# An antibody Fv against a NIPSNAP domain-containing protein

The site on this NIPSNAP domain-containing protein from Pseudomonadota posed a mixed chemical problem. Its helices displayed acidic side chains, which are costly to strip of water, right beside nonpolar ones, and an antibody Fv had to accommodate both. Every structure and binding effect described here was predicted by computation, not measured.

Target: MNHYLIELYTPNAVWQALPIQERQQYLADVGAAMGGLSNLGVELLTLTEIDTAVDQSSHHRFMGIWRFPNQQARDALLTGIQASGWYDYFDHVNAAGTEGDFQQHLDALAKF

Starting Fv: VH: EVTLKESGPALVKPTQTLTLTCTFSGFSMSSYRMHVGWIRQPPGKALEWLANINRLDKKLYNPSLKNRLTISKDTSKNQVVLTMTNMDPVDTATYYCARLLMGIFDVWGQGTMVTVSS VL: DIQMTQSPSSLSASVGDRVTITCLASEDIIIYLAWYQQKPGKAPKLLIYAADTLQSGVPSRFSGSGSGTDYTLTISSLQPEDFATYYCQQGRSTYFTFGGGTKVEIK

Predicted structure:
């Protein structure tokens, strides 16, 4: 069963206070650490800046979308993000879910 | 080259407070890589993590020792300071400081032996 | 917190032997396991992180494997300088814990 993680994040004042060379080195270290997770089936679908022109758009500036073959792979990414200190530099929200079914989703909404 | 060095008393009496200092070089107090932890090892026994602190003063403590430990930084001296209250002979150990990077201790100091006895 | 159980607690081996040390976590640590070597009177030295990745400068006779709760350190051909105590450490939790150690002695 596929698992999905949606990230929305915005660089905060702590990030903006770092010299640019420090920001670049940190991001290189994070990228290297995350690259090893592909062996667990961690799949990056996209990392992008949010298009704020869309109606009901998030106030966050960036988003990431990830797919995983199982919960262990999802939790590998989440553990790696925490270990990197990411949340010190980015205001961040996560939404996690699994592969859905359209009719089951409508039924769930009706019962909510 | 990244180095860390521990300093403090070799002998402490029971009930006293231990103060240990970790002096580091090869990385800046303001670098994202500034994350220092303390680990101890009683003679002939396993390693035990005590506490760590990062550049943003974010602190974590071993829950079993939380009430006895305080970790802090002295940014003017490139130092991390650990205090441990109410010392007991069972706290006799070698105390290490080490750099914490991505959940692992990649560079260790040489350690300092602390004996707790009357 | 996550308890780490190493086995064996000690072993005797000869130069050239293949040595295997195991580490069991009380809960799933995914791949976030490190191995350290400690010689008498010295600080621990990082050998392996992320279960199977060698630290720079570590000889290729060292290898790590495992995922989930079960992990293994292997020394393919034991050398005289490898007689030491080996520790595993989990990094899944922010409350780091170490295994009890495995002492490798010359036979």
């Amino acid at each position: 069963m596929n698992h999905y993680l949606i990230e929305l994040y915005t660089p905060n004042a702590v990030w903006q206070a770092l010299p640019i060379q420090e920001r670049q080195q940190y991001l290189a270290d994070v990228g290297a650490a995350m690259g090893g997770l592909s062996n667990l089936g961690v799949e990056l679908l996209t990392l992008t800046e949010i298009d704020t022109a869309v109606d009901q758009s998030s106030h966050h500036r960036f988003m990431g979308i990830w797919r995983f073959p199982n919960q262990q792979a999802r939790d590998a990414l989440l553990t790696g993000i925490q270990a990197s200190g990411w949340y010190d530099y980015f205001d961040h929200v996560n939404a996690a879910g699994t592969e859905g079914d359209f009719q089951q989703h409508l039924d769930a909404l009706a019962k909510f | 080259e990244v180095t860390l060095k521990e300093s403090g008393p070799a002998l402490v009496k029971p009930t006293q407070t231990l103060t240990l200092t970790c002096t580091f070089s090869g990385f800046s107090m303001s670098s994202y890589r500034m994350h220092v932890g303390w680990i101890r090892q009683p003679p002939g026994k396993a390693l035990e993590w005590l506490a760590n602190i990062n550049r943003l003063d974010k602190k974590l403590y071993n829950p079993s020792l939380k009430n006895r430990l305080t970790i802090s930084k002295d940014t003017s001296k490139n130092q991390v300071v650990l205090t441990m209250t109410n010392m007991d002979p069972v706290d006799t150990a070698t105390y290490y400081c080490a750099r914490l990077l991505m959940g692992i201790f990649d560079v260790w100091g040489q350690g300092t032996m602390v004996t707790v006895s009357s | 917190d996550i308890q780490m159980t190493q086995s064996p607690s000690s072993l005797s081996a000869s130069v050239g032997d293949r040595v295997t040390i195991t580490c069991l976590a009380s809960e799933d640590i995914i791949i976030y396991l490190a191995w350290y070597q400690q010689k008498p009177g010295k600080a621990p030295k990082l050998l392996i992180y992320a279960a199977d990745t060698l630290q720079s400068g570590v000889p290729s006779r060292f290898s790590g494997s495992g995922s989930g709760t079960d992990y293994t350190l292997t020394i393919s051909s034991l050398q005289p300088e490898d007689f030491a105590t080996y520790y595993c450490q989990q990094g899944r939790s922010t409350y780091f814990t170490f295994g009890g150690g495995t002492k490798v002695e010359i036979k």

Numbering is sequential along each chain, and binder residues are marked heavy or light. Each mutant was built on and compared with the baseline, the best design so far.

## The heavy-chain loops and their light-chain neighbours

Heavy Met102Phe replaced a CDR-H3 methionine that lay against target Asp29 and Ser84. In summary, the predicted change was neutral, and the baseline stayed. The ring also reached target Val30 and Ala33, without evident benefit.

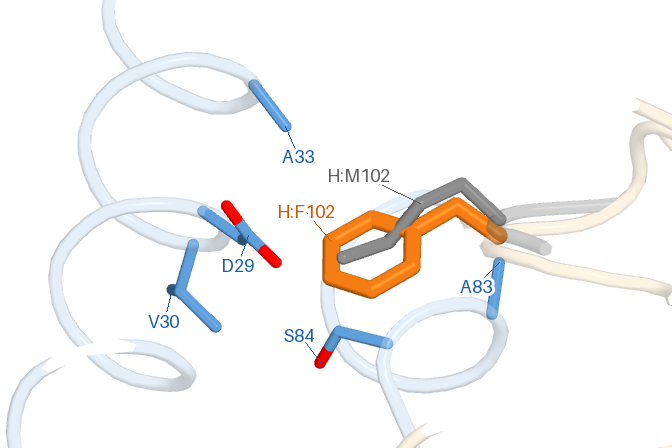
Heavy Met102Phe (old side chain gray, new orange) with target Asp29, Val30, Ala33 and Ser84 (blue). The close-ups each come from a single predicted structure, whose polar contacts are dashed; the discussion ignores those that don't recur across predictions.

Heavy Ser31Arg/light Asp28Glu changed residues hydrogen-bonded to target Glu22 and Gln72, respectively. Relative to the baseline, the pair was predicted to strongly disfavor complex formation. The arginine made a salt bridge to Glu22, but heavy Tyr32 lost its hold on that residue, and the light chain largely released Gln72. Those losses probably outweighed the new bridge.

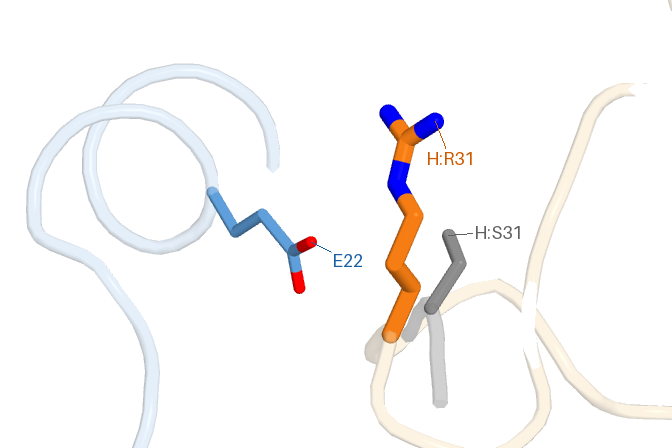
Heavy Ser31Arg with target Glu22.

The binder was next changed by heavy Tyr32Leu/light Gly91Leu. The tyrosine had lain along target Glu22, Gln25 and Tyr26 and hydrogen-bonded to Asp29; the glycine had grazed target Thr79. What followed for predicted binding was impairment. Heavy Leu32 traded Gln25 and Asp29 for target Leu18 and Tyr89, perhaps a poor exchange, while light Leu91 added no contact.

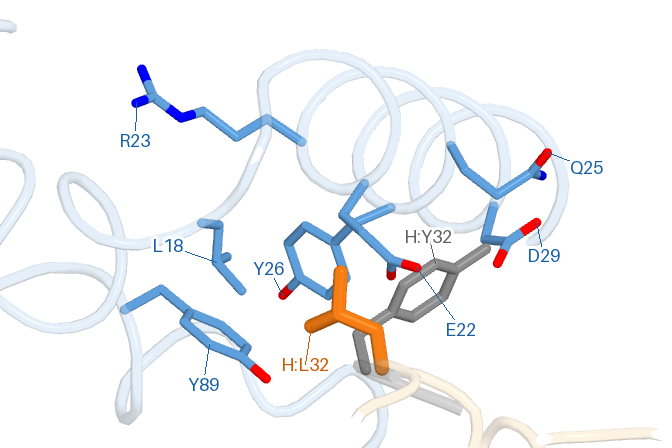
Heavy Tyr32Leu with target Leu18, Glu22, Tyr26, Asp29 and Tyr89.

Heavy Arg33Pro/Leu56Ile replaced an arginine salt-bridged to target Asp29 and a leucine touching target Val14 and Asp88. Introduced together, they gave a severely compromised predicted affinity. The complex could not be modelled reliably. Proline cannot form that bridge and may have distorted CDR-H1, but neither replacement was tested alone.

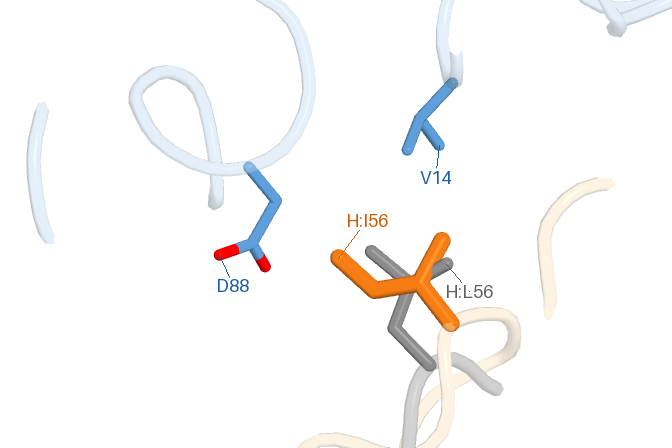
Heavy Leu56Ile with target Val14 and Asp88.

## CDR-H3 and CDR-L3

Heavy Met102Ile/light Arg92Thr altered the methionine on target Asp29 and Ser84, and an arginine that leaned on and hydrogen-bonded to target Thr79. The computed outcome was a destabilized complex. The isoleucine left Asp29 for target Ala83, and the threonine scarcely reached Thr79; either loss could have mattered.

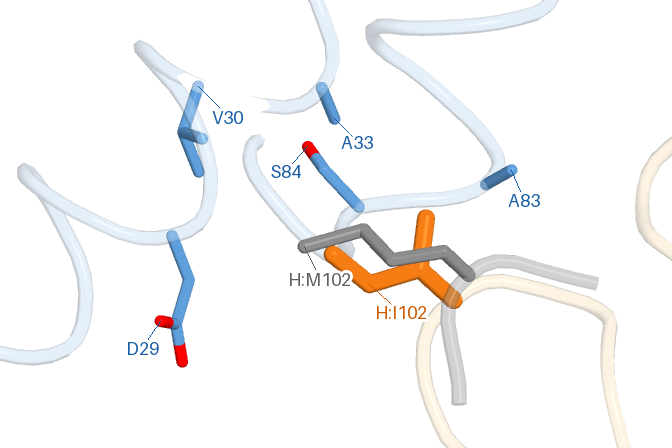
Heavy Met102Ile with target Asp29, Ala83 and Ser84.

Light Arg92Leu changed only that partner of target Thr79. What it did was lower predicted affinity. Leucine kept the packing but not the hydrogen bond, suggesting that arginine's long, polar side chain was useful here.

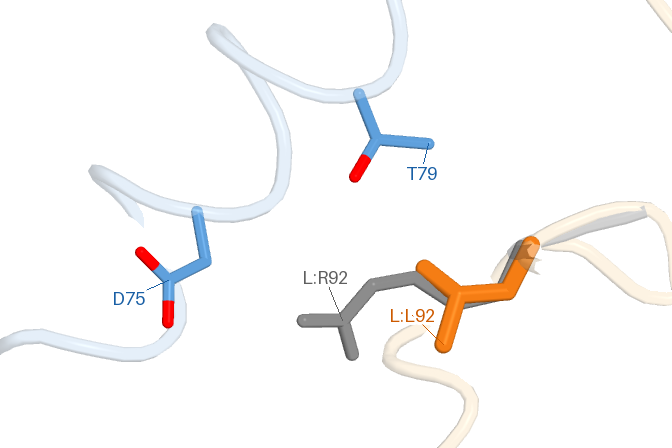
Light Arg92Leu with target Asp75 and Thr79.

Heavy Met102Phe/light Ser93Thr again replaced the methionine on target Asp29 and Ser84, along with a serine lacking steady target contact. The prediction amounted to a neutral change. The ring again added target Val30 and Ala33, and the threonine found no partner.

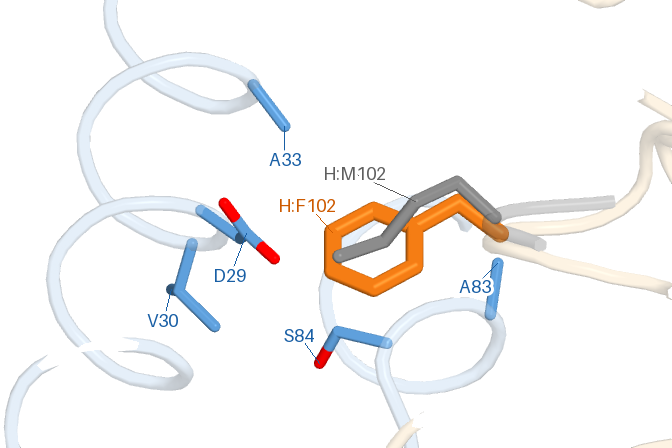
Heavy Met102Phe with target Asp29, Val30, Ala33 and Ser84.

Heavy Leu101His replaced a CDR-H3 leucine with no lasting target contact. Compared with the baseline, it was predicted to favor complex formation, and it was carried forward. Histidine settled against target Asp29, where a polar ring plausibly suited the carboxylate better than a hydrocarbon did.

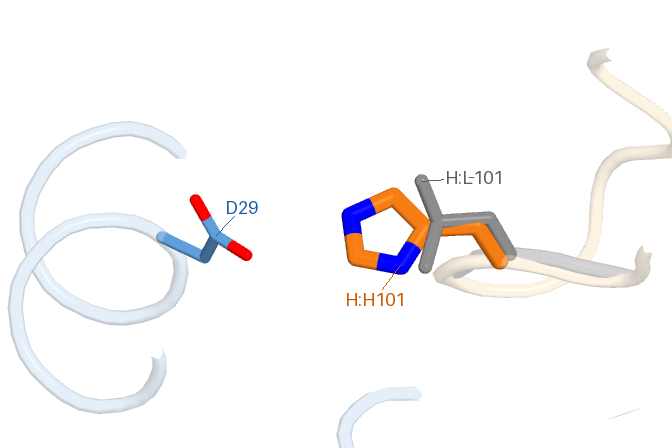
Heavy Leu101His with target Asp29.

Heavy His101Phe then exchanged that histidine on target Asp29. Predicted binding was impaired. Phenylalanine still touched Asp29, so histidine's polarity seemed to matter more than contact alone. A baseline hydrogen bond from heavy Asn54 to target Asp88 also disappeared.

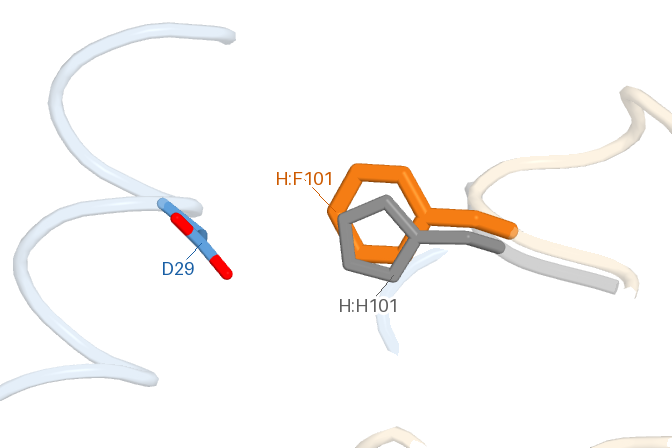
Heavy His101Phe with target Asp29.

## CDR-L1 and the loops around target Asp29

Heavy His101Phe/light Ile30Leu replaced the same histidine and an isoleucine resting on target Gln72, Asp75 and Ala76. Together they conserved predicted affinity, and the baseline stayed. Both new residues kept their predecessors' partners, while heavy Asn54 lost its bond and heavy Met102 left target Asp29 and Val30. Since His101Phe alone had hurt, the leucine apparently compensated, though its contacts did not show how.

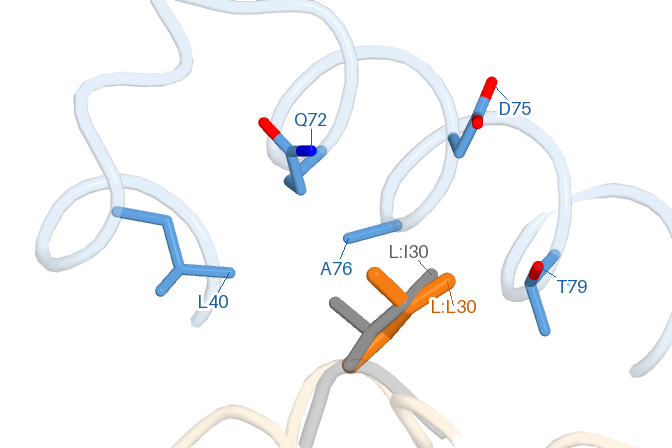
Light Ile30Leu with target Gln72, Asp75 and Ala76.

Light Ile31Trp/Tyr32Asn changed an isoleucine on target Leu40 and a tyrosine that covered target Ala76 and Thr79 while hydrogen-bonding to the backbone of Ala76 and Gly80. The modelled outcome was destabilization. Tryptophan kept Leu40, but asparagine only brushed Thr79, and light Asp28 and Arg92 lost their hydrogen bonds. Removing the tyrosine was a plausible cause.

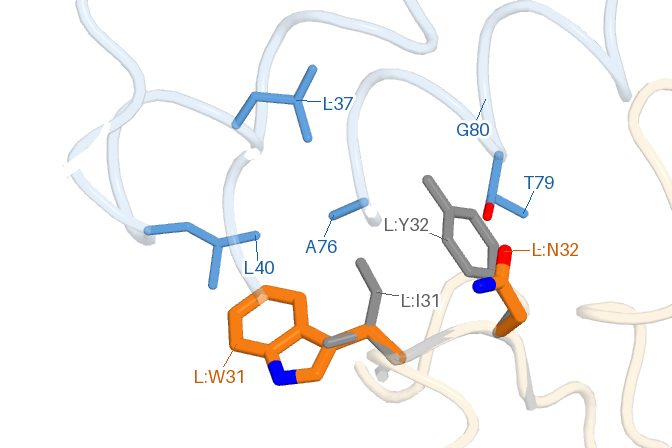
Light Ile31Trp/Tyr32Asn with target Leu40, Ala76, Thr79 and Gly80.

Heavy Ser30Val/Tyr32Phe replaced a serine skimming target Leu18 and Glu22, and the tyrosine bonded to target Asp29. This left predicted affinity about unchanged. Valine stayed peripheral, while phenylalanine kept the packing and the backbone hydrogen bond to Glu22, losing only the bond to Asp29. The ring appeared to matter more than its hydroxyl.

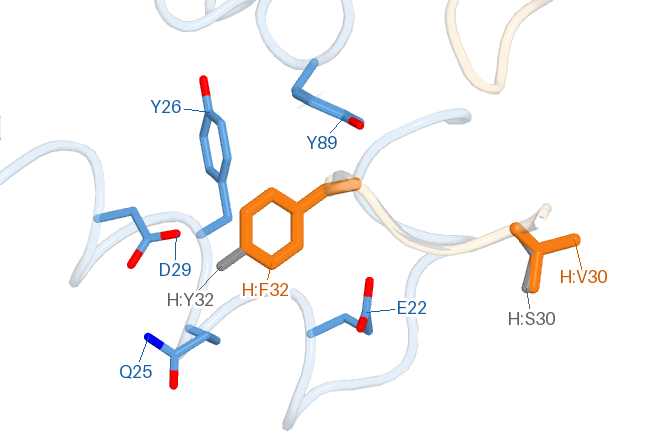
Heavy Ser30Val/Tyr32Phe with target Glu22, Gln25, Tyr26 and Asp29.

Light Tyr32Ser changed only the tyrosine over target Ala76, Thr79 and Gly80. Against the baseline, it was predicted to disfavor the complex. Serine hardly met Thr79, the backbone bonds vanished, and light Asp28 lost its bond to target Gln72. Like asparagine, it was probably too short to fill the ring's place.

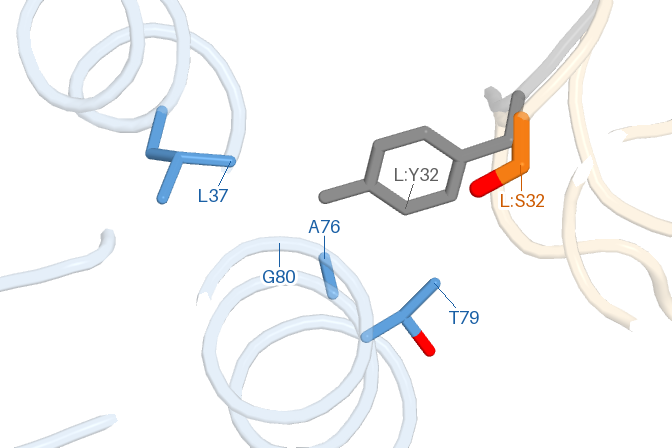
Light Tyr32Ser with target Ala76, Thr79 and Gly80.

Heavy His101Leu/Ile104Thr reverted the histidine on target Asp29 and replaced an isoleucine without steady target contact. A decline in predicted binding followed. Neither new residue engaged the target, consistent with losing the histidine's benefit, although the threonine's share was unknown.

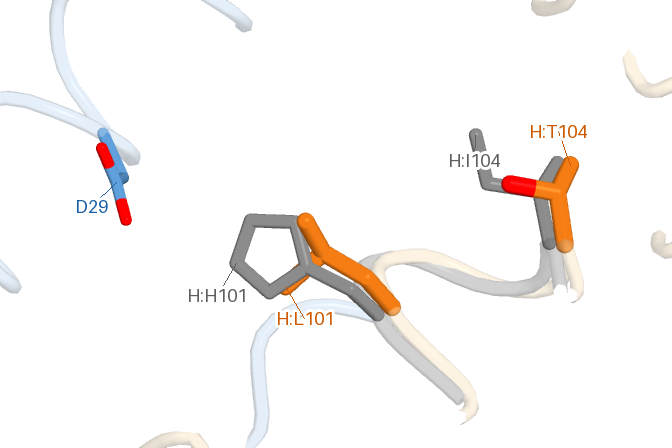
Heavy His101Leu/Ile104Thr with target Asp29.

Heavy Met102Phe/light Ile30Leu replaced the methionine, by then touching target Asp29, Val30 and Ser84, and the isoleucine on target Gln72, Asp75 and Ala76. In combination they improved predicted affinity, and both entered the baseline. The ring added target Tyr26 and Ala33, the leucine kept the same partners, and light Tyr32 closed onto target Gly80, although light Asp28 and Arg92 lost hydrogen bonds. Better nonpolar fit was a likely reason, but neither replacement was isolated on this baseline.

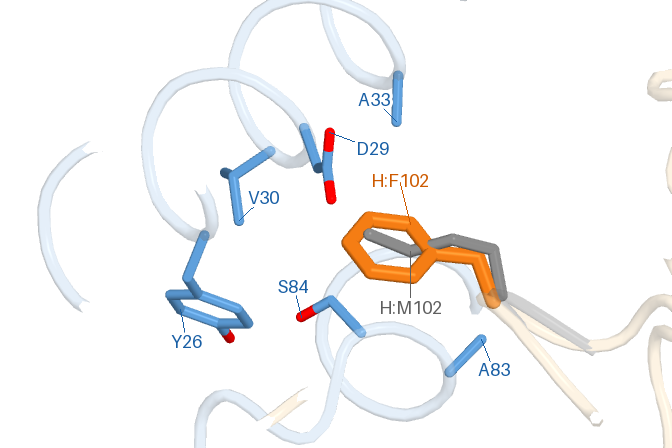
Heavy Met102Phe with target Tyr26, Asp29, Val30, Ala33 and Ser84.

## CDR-H1 and CDR-L1

Heavy Tyr32Phe/Arg33Lys altered a hydrogen-bond donor and a salt-bridge partner of target Asp29. The computed outcome was a complex of similar stability, and the baseline stayed. Phenylalanine left Asp29 and lysine barely reached it, but heavy His101 gained a hydrogen bond there, which may have compensated.

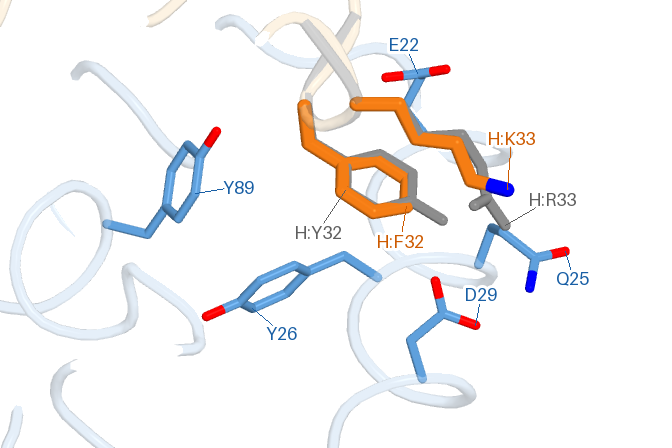
Heavy Tyr32Phe/Arg33Lys with target Glu22, Gln25, Tyr26 and Asp29.

Heavy Ser31Tyr/light Leu30Ser replaced the serine bonded to target Glu22 and the leucine on target Gln72, Asp75 and Ala76. Their effect was to lower predicted affinity. Tyrosine touched Glu22 without that bond, and light Ser30 retained only Ala76. Contacts elsewhere shifted both ways, but either local loss could have been responsible.

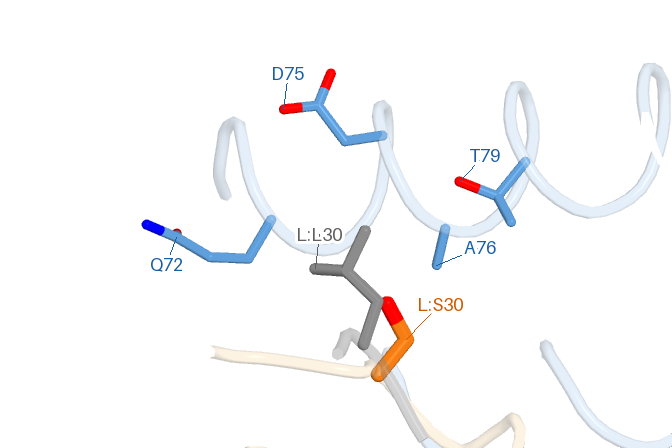
Light Leu30Ser with target Gln72, Asp75 and Ala76.

Light Leu30Asn/Tyr32Trp changed the same leucine and the tyrosine bonded to the backbone of target Ala76 and Gly80. This reduced predicted affinity. Asparagine lost target Gln72, tryptophan reached target Leu37 but gave up the Gly80 bond, and heavy Phe102 left target Tyr26. The larger ring apparently did not offset these losses.

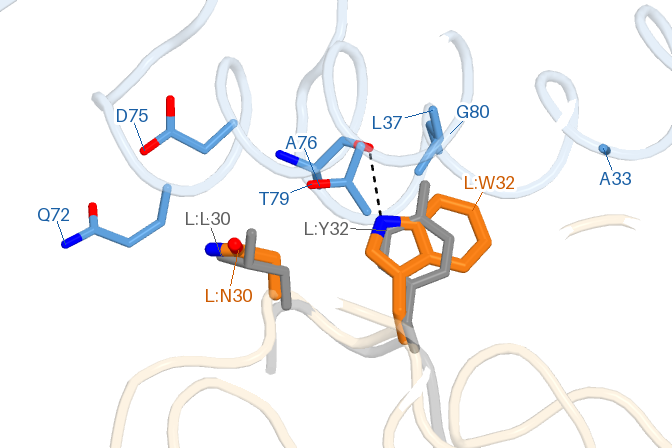
Light Leu30Asn/Tyr32Trp with target Leu37, Gln72, Ala76 and Gly80.

## The whole interface

The best design carried heavy Leu101His/Met102Phe and light Ile30Leu. Its interface was modelled with confidence, and its predicted binding was far better than the starting Fv's.

Final Fv: VH: EVTLKESGPALVKPTQTLTLTCTFSGFSMSSYRMHVGWIRQPPGKALEWLANINRLDKKLYNPSLKNRLTISKDTSKNQVVLTMTNMDPVDTATYYCARLHFGIFDVWGQGTMVTVSS VL: DIQMTQSPSSLSASVGDRVTITCLASEDILIYLAWYQQKPGKAPKLLIYAADTLQSGVPSRFSGSGSGTDYTLTISSLQPEDFATYYCQQGRSTYFTFGGGTKVEIK

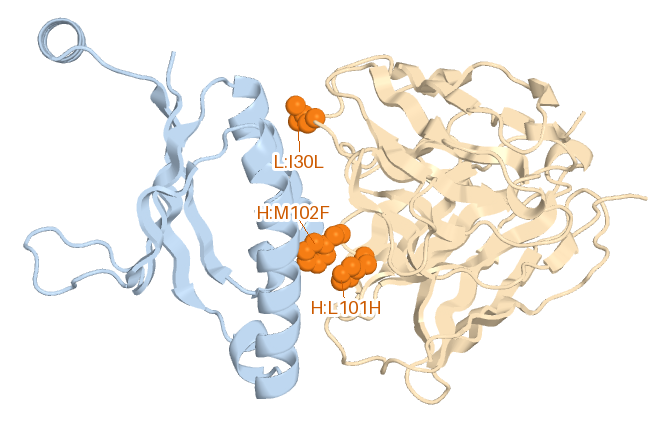
The final complex, with the target pale blue, the binder pale orange and the replaced side chains as orange spheres.

Around target Asp29, the predictions favored a polar histidine at heavy 101 and an aromatic ring at heavy 32, whose hydroxyl was dispensable. They favored phenylalanine at heavy 102, over target Val30 and Ala33, when it came with leucine at light 30. Along the target helix from Gln72 to Gly80, they preferred that aliphatic residue at light 30, a backbone-bonding tyrosine at light 32 and arginine at light 92. Serine at heavy 31 and a basic residue at heavy 33 appeared worth keeping.

The predictions argued against nonpolar residues at heavy 101 or light 92 and small ones at light 32. On the weaker evidence of paired replacements, they also discouraged bulk at heavy 31, proline at heavy 33 and short polar side chains at light 30.